Edits to a nanobody against a chagasin domain protein

The target is a proteinase inhibitor I42 chagasin domain-containing protein from Methanomicrobiales.

Target sequence: MCLLGAGCTSQPTEEGTPTATPTPAETATPAPAAEYVFNETNNNETVTLPAGSEITISLDENPTTGYEWNVTSSAGLEYVNDTYIAPETGLVGAGGVHVWEYTAAEKGAGEFSAIYKRSWEETTGNETTFSMTFTIE

Starting nanobody, numbered sequentially along the chain: QVQLQESGGGLVQAGGSLRLSCAVSGIDFSNSALYWYRQAPGKQRELVAIIYPTGGTLYADSAKGRFTISRDNTKNTVYLQMDNLKPEDTAVYYCNAKYRGKHYWGQGTQVTVSS

Computed backbone of the complex, before any changes:
């Protein structure tokens, strides 16, 4: 039972001893709905967020080349809007940013997937892609 | 059914003007981005202009200063005013709407600019 004779009374081990692994209770508590912002650095990530949260996705885009992000899935997400933000004046050849807004309205799985292509050309399989999945709690 | 119908194309002398229209039905026009593309014979299709739901606009370099894109949400119609036309502007002009990441195409209208 007690391996140490002198410390046989269980030292009151505070559950406060830090572990290398976060406690599951902290991650199990639902966070309040909030705004979550993502960009190219979040490509291929899965994110857990509470129902009612707002999701903003910002991706670089230069439509003057004919290339744009073509959304292939937004399953499980409620569309709010999307817009293009032009680059600052005087930046020759610079692209801007396309911004999508969604609501994670219902618990379950969500996803956002897009492919960067000219919409009148066939998909070749070599296009730049962006994908995120969501666990909505 | 989504439908886009271009009109206003035709033959015009260099230096002249034309106004293209595109009537859109079957989608939420006011929340759609609207585009004009063009394609000359033997050339790749290219962007001319975009107008976003917010009213913000984007022009290709070849269109800047000569072309103006506009929209009328009460008529579900997007326009392209083309001024100081050049023979190089001769092309089929295509209307396009983007709604929730999906593009919808019109069939195009011919613009021919004679020298």
């Amino acid at each position: 039972m007690c391996l140490l004779g002198a410390g046989c009374t269980s030292q009151p081990t505070e559950e406060g001893t830090p572990t290398a692994t976060p406690t599951p209770a902290e991650t199990a508590t639902p966070a309040p709905a909030a705004e979550y912002v993502f960009n190219e650095t979040n490509n291929n990530e899965t994110v857990t967020l509470p129902a009612g949260s707002e999701i903003t996705i910002s991706l670089d885009e230069n439509p003057t080349t004919g290339y744009e992000w073509n959304v292939t899935s937004s399953a499980g997400l409620e569309y709010v809007n999307d817009t293009y933000i032009a680059p600052e004046t005087g930046l020759v050849g610079a692209g801007g940013v396309h911004v999508w807004e969604y609501t994670a309205a219902e618990k379950g799985a969500g996803e956002f997937s897009a492919i960067y292509k000219r919409s009148w050309e066939e998909t070749t399989g070599n296009e730049t892609t962006f994908s995120m999945t969501f666990t909505i709690e | 059914q989504v439908q886009l119908q271009e009109s206003g194309g035709g033959l015009v002398q260099a230096g002249g003007s034309l106004r293209l229209s595109c009537a859109v039905s079957g989608i939420d026009f006011s929340n759609s981005a609207l585009y004009w593309y063009r394609q000359a014979p033997g050339k790749q299709r290219e962007l001319v202009a975009i107008i976003y739901p917010t009213g913000g606009t984007l022009y290709a370099d070849s269109a800047k200063g000569r072309f103006t894109i506009s929209r009328d949400n009460t008529k579900n119609t997007v326009y392209l005013q083309m001024d100081n036309l050049k023979p190089e502007d001769t092309a089929v002009y295509y209307c396009n709407a983007k709604y929730r990441g999906k593009h919808y195409w019109g069939q195009g209208t011919q613009v021919t600019v004679s020298s």

All structures and outcomes are computed rather than measured, and each effect comes from comparing predicted interfaces.

The starting nanobody serves as the template, the best design so far. The first design changes its CDR1 residue Tyr35, which lies against target Glu68 and hydrogen-bonds to it, to Phe. The design is predicted to bind worse. Phe35 only grazes Glu68, probably for lack of a hydroxyl, and a new salt bridge from binder Lys98 to Glu68 does not compensate.

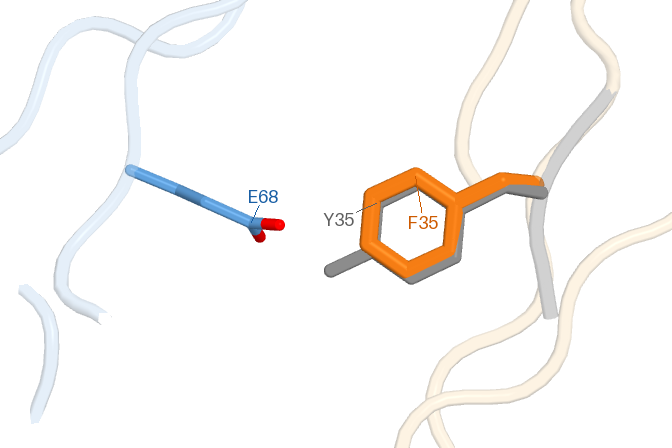
Tyr35 to Phe near target Glu68, with the old side chain gray, the new one orange and target residues blue. Dashes in these pictures mark polar contacts in a single prediction; the text counts only contacts that most of the models share.

The second design combines Tyr35 to Arg with two CDR3 edits, Lys98 to Leu and Arg100 to Asp. The original residues contact target Glu68, the Trp69 backbone and Tyr79, respectively. Predicted binding is far worse. The model finds no reliable placement for the nanobody, and the loss cannot be assigned to one edit.

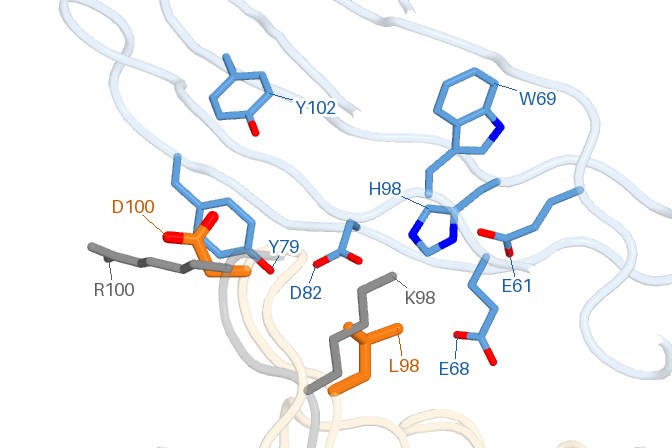
Arg100 to Asp and Lys98 to Leu, with target Glu68, Trp69 and Tyr79.

Next come Asn31 to Arg in CDR1, Thr54 to Phe in CDR2 and Gly101 to Met in CDR3. Asn31 has no stable contact, Thr54 brushes target Thr83, and Gly101 brushes target Asn70 and Val71. This design is predicted to bind better and becomes the template. Met101 rests against target Val71, Tyr79 and Trp100, while Arg31 and Phe54 make no lasting contact and binder Lys98 loses its backbone hydrogen bond. Covering that hydrophobic patch plausibly helps, although this comparison cannot separate the edits.

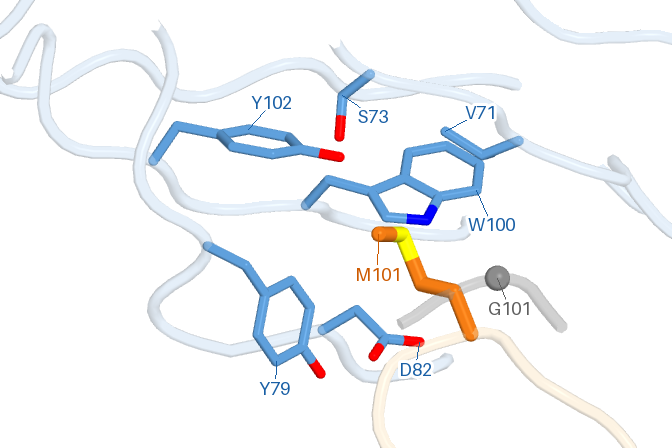
Gly101 to Met, with target Val71, Tyr79 and Trp100.

Leu58 to Arg alters a CDR2 residue that sits against target Pro63, Thr64 and Tyr84. The result is predicted to bind far worse, and its docking is uncertain. A long, charged side chain probably suits this largely nonpolar surface poorly.

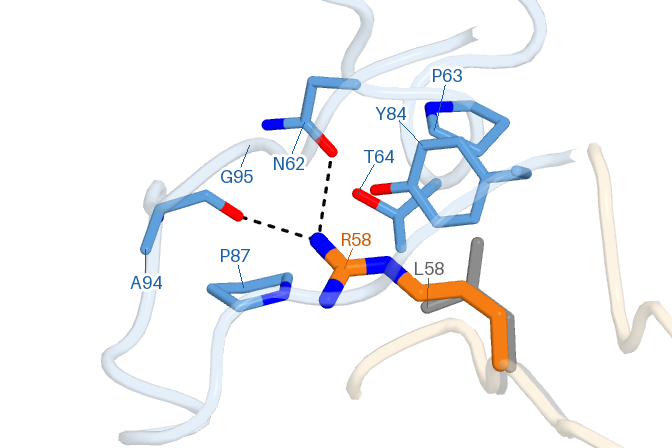
Leu58 to Arg, with target Pro63, Thr64 and Tyr84.

Gly56, also in CDR2, makes no consistent target contact and is changed to Thr. Predicted binding is better, so the edit joins the template. Thr56 makes only light contact with target Ala86, which hardly explains the gain; a less flexible loop may contribute.

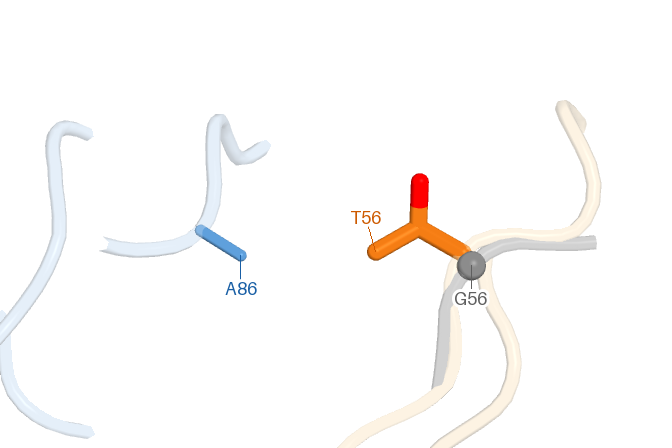
Gly56 to Thr, with target Ala86.

The sixth design carries Tyr52 to Ser, Leu58 to Asp and Lys98 to Leu. In CDR2, Tyr52 lies against target Tyr84 and Leu58 against Pro63, Thr64 and Tyr84, while binder Lys98 now only skims target Glu68, Trp69 and His98. The combination is predicted to bind far worse. No dependable complex emerges, possibly because both hydrophobic partners of Tyr84 are removed, but the individual effects are unresolved.

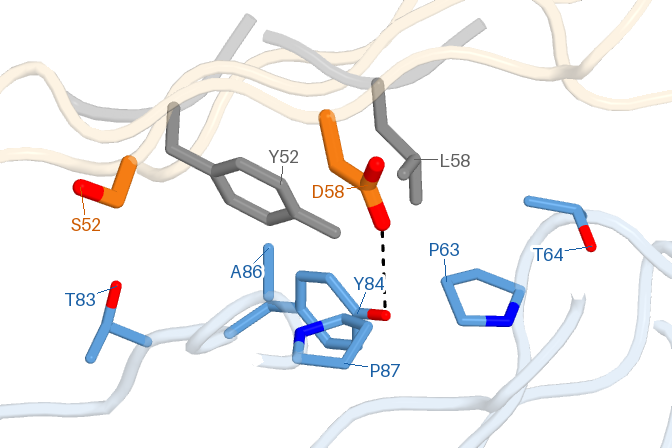
Leu58 to Asp and Tyr52 to Ser, with target Pro63, Thr64 and Tyr84.

Ala33 to Lys lengthens a CDR1 residue that has no regular contact with the target. The model predicts far worse binding and cannot place the nanobody with confidence. Contacts do not explain this, though the position may lack room for a long, charged side chain.

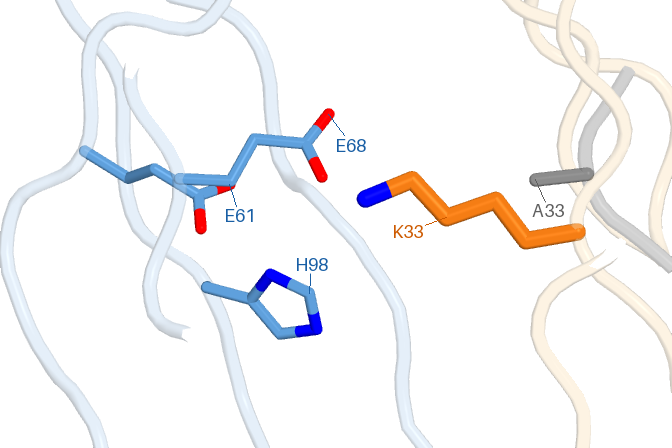
Ala33 to Lys, with target Glu61, Glu68 and His98.

Arg100 to Gly removes the CDR3 side chain that lies along target Tyr79. This design is predicted to bind far worse. Gly100 keeps no stable contact, suggesting that the pairing of arginine with the aromatic ring matters; glycine may also loosen the loop.

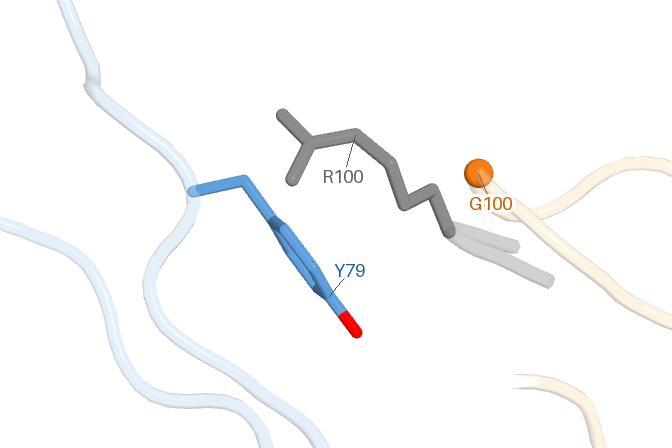
Arg100 to Gly, with target Tyr79.

The ninth design combines Tyr52 to Leu, Phe54 to Gly and His103 to Glu. Tyr52 contacts target Tyr84, Phe54 has no steady partner, and His103 in CDR3 hydrogen-bonds to target Glu68 and rests on Ser119. Predicted binding is far worse, with no trustworthy arrangement of the two proteins. Repulsion between Glu103 and Glu68 is one possible cause, and loss of the Tyr52 ring is another.

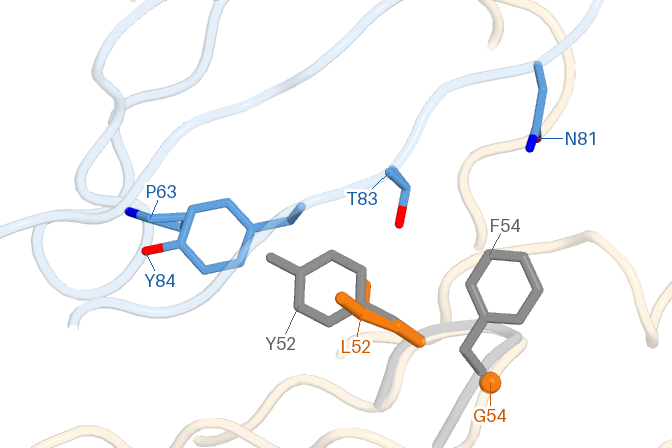
Tyr52 to Leu and Phe54 to Gly, laid onto the template's pose, with target Pro63, Thr83 and Tyr84.

Leu58 to Tyr puts an aromatic ring at the position facing target Pro63, Thr64 and Tyr84. The design is predicted to bind far worse. The nanobody shifts, and Tyr58 meets target Thr65, Gly66 and Trp120 instead. Binder Leu47 and Ile50 gain contact with Trp120, and Arg31 hydrogen-bonds to target Asn81, but binder Tyr35, Arg45 and Leu47 lose their packing against Glu68, Trp120 and Thr64, respectively. Together with the Arg variant, this suggests that the site needs a compact hydrophobic residue.

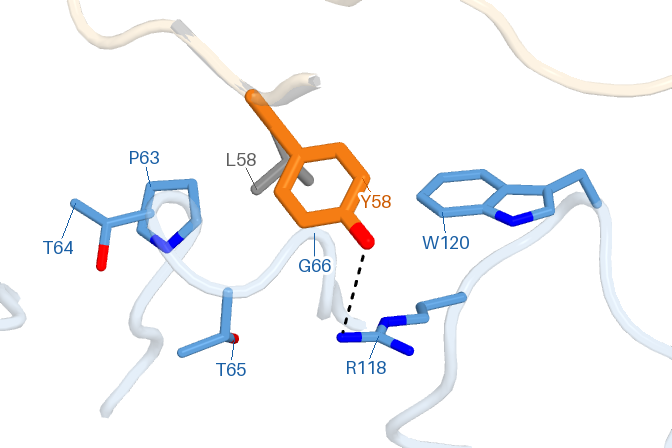
Leu58 to Tyr, with the template laid onto the new pose and target Thr65, Gly66 and Trp120 shown.

Binder Arg100, the neighbor of target Tyr79, is next changed to Trp. The prediction is for far worse binding. The new ring still lies against Tyr79, so contacts do not account for the loss. Since Gly also fares badly, arginine's charge or flexible reach may matter more than bulk.

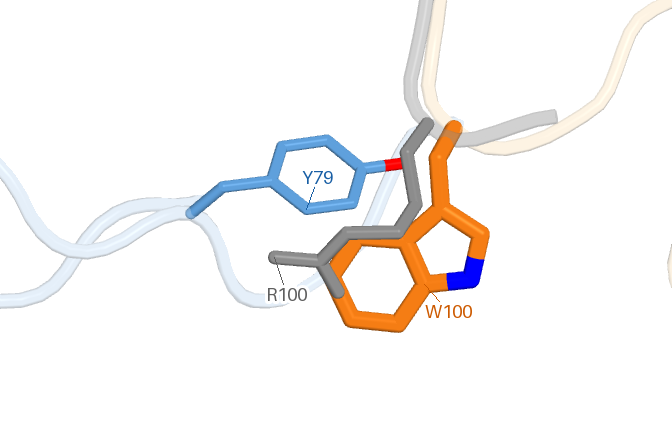
Arg100 to Trp, with target Tyr79.

Met101 to Gly restores the starting residue where CDR3 covers target Val71, Tyr79 and Trp100. This design is predicted to bind far worse. Gly101 only brushes target Val71 and Asp82, and binder Leu47 loses contact with target Thr64, although Lys98 regains its hydrogen bond to the Trp69 backbone. This single edit supports a major role for hydrophobic packing at position 101.

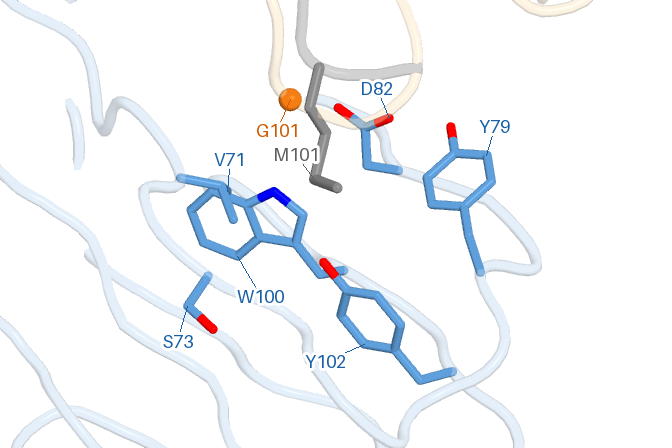
Met101 to Gly, with target Val71, Tyr79 and Trp100.

Tyr52 to Arg replaces the CDR2 ring that meets target Tyr84. Binding is predicted to be far worse, and the model settles on no clear docking. The site probably prefers an aromatic partner, consistent with the combined designs containing Ser or Leu here.

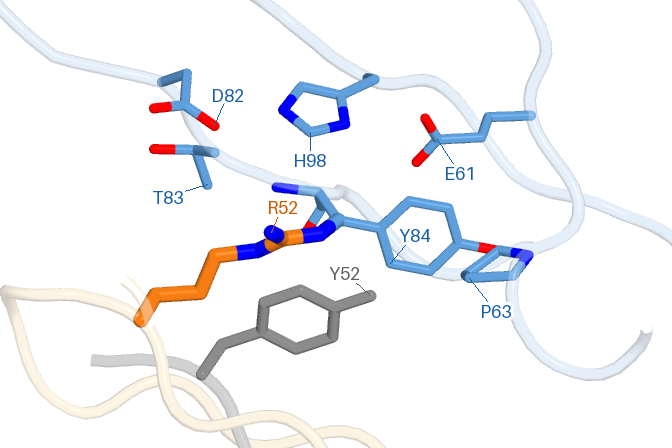
Tyr52 to Arg, with target Pro63, Asp82 and Tyr84.

Met101 to Leu places a shorter, branched side chain at the patch formed by target Val71, Tyr79 and Trp100. The design is predicted to bind better and becomes the template. Leu101 retains Val71 and Tyr79 but no longer packs against Trp100. The gain therefore seems to reflect a closer fit or lower flexibility rather than additional contacts.

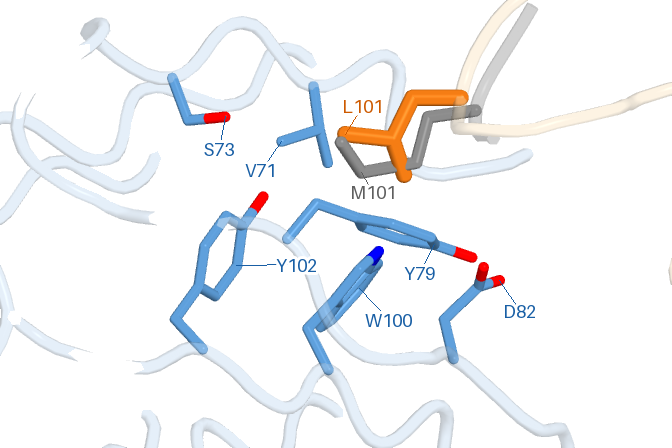
Met101 to Leu, with target Val71, Tyr79 and Trp100.

Tyr35 to Arg, now made alone, changes the CDR1 residue that both lies against and hydrogen-bonds to target Glu68. Predicted binding is far worse, even though Arg35 forms a salt bridge with Glu68. Taken with the Phe variant, this suggests that the position needs ring and hydroxyl together.

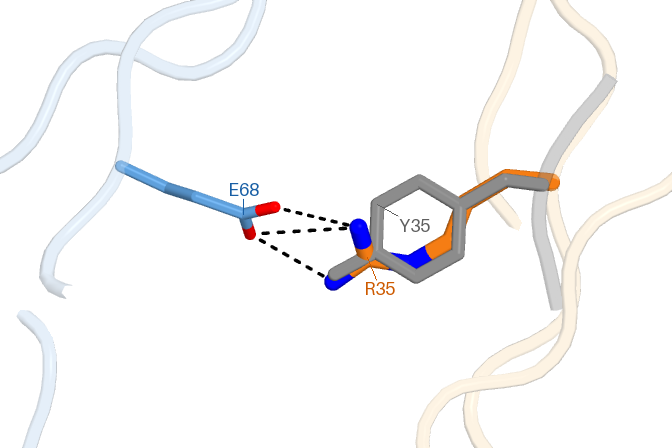
Tyr35 to Arg, with target Glu68.

Arg31 to Leu alters a CDR1 residue that, in the current template, hydrogen-bonds to the backbone of target Val80. The design is predicted to bind about as well as the template, which is retained. Leu31 has no persistent contact, so that hydrogen bond appears to contribute little.

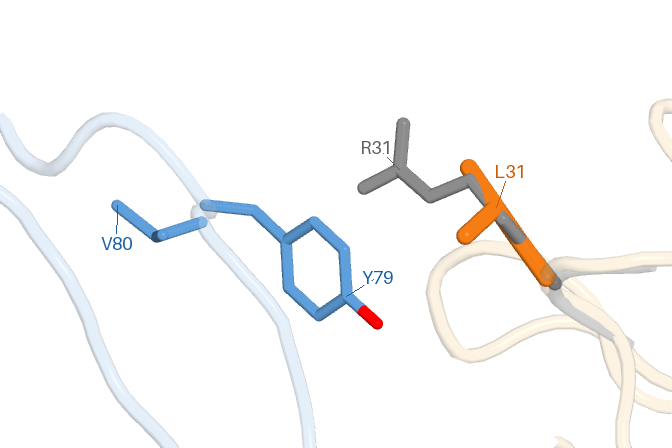
Arg31 to Leu, with target Tyr79 and Val80.

The best design overall carries Asn31 to Arg, Thr54 to Phe, Gly56 to Thr and Gly101 to Leu. It is predicted to bind far better than the starting nanobody, and its interface is modelled with confidence.

Final nanobody: QVQLQESGGGLVQAGGSLRLSCAVSGIDFSRSALYWYRQAPGKQRELVAIIYPFGTTLYADSAKGRFTISRDNTKNTVYLQMDNLKPEDTAVYYCNAKYRLKHYWGQGTQVTVSS

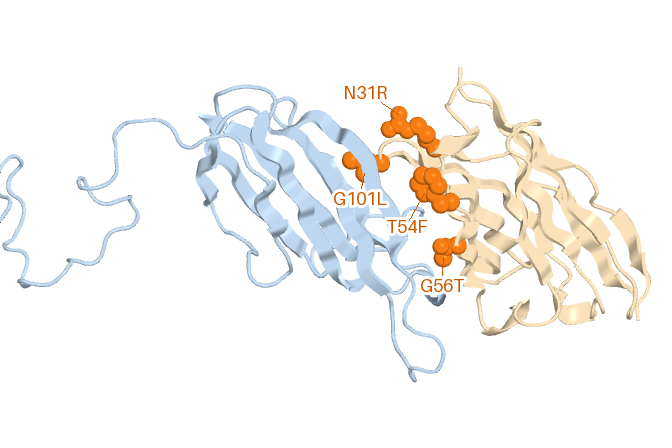
The final complex, with the target pale blue, the binder pale orange and side chains that differ from the start as orange spheres.

For this target, the predictions favor a hydrophobic side chain at binder position 101, with Leu ahead of Met, against target Val71 and Tyr79, and Arg100 alongside Tyr79. They favor Tyr35 for packing and hydrogen bonding at target Glu68, Tyr52 against Tyr84, and the compact Leu58 against Pro63, Thr64 and Tyr84. Thr is preferred to Gly at position 56, while position 31 accepts either Arg or Leu.

Other contacts in the final model are not tested individually. Binder His103 engages target Glu68 and Ser119, Ile50 meets Pro63, and framework Leu47 meets Thr64, while framework Tyr37, Arg45 and Trp105 surround target Trp120.

The predictions argue against Lys at binder position 33, Arg at 35, 52 or 58, Phe at 35, Tyr at 58, Trp at 100, and Gly at 100 or 101. At the established contacts, neither a new salt bridge nor a larger ring makes up for losing the original side chain.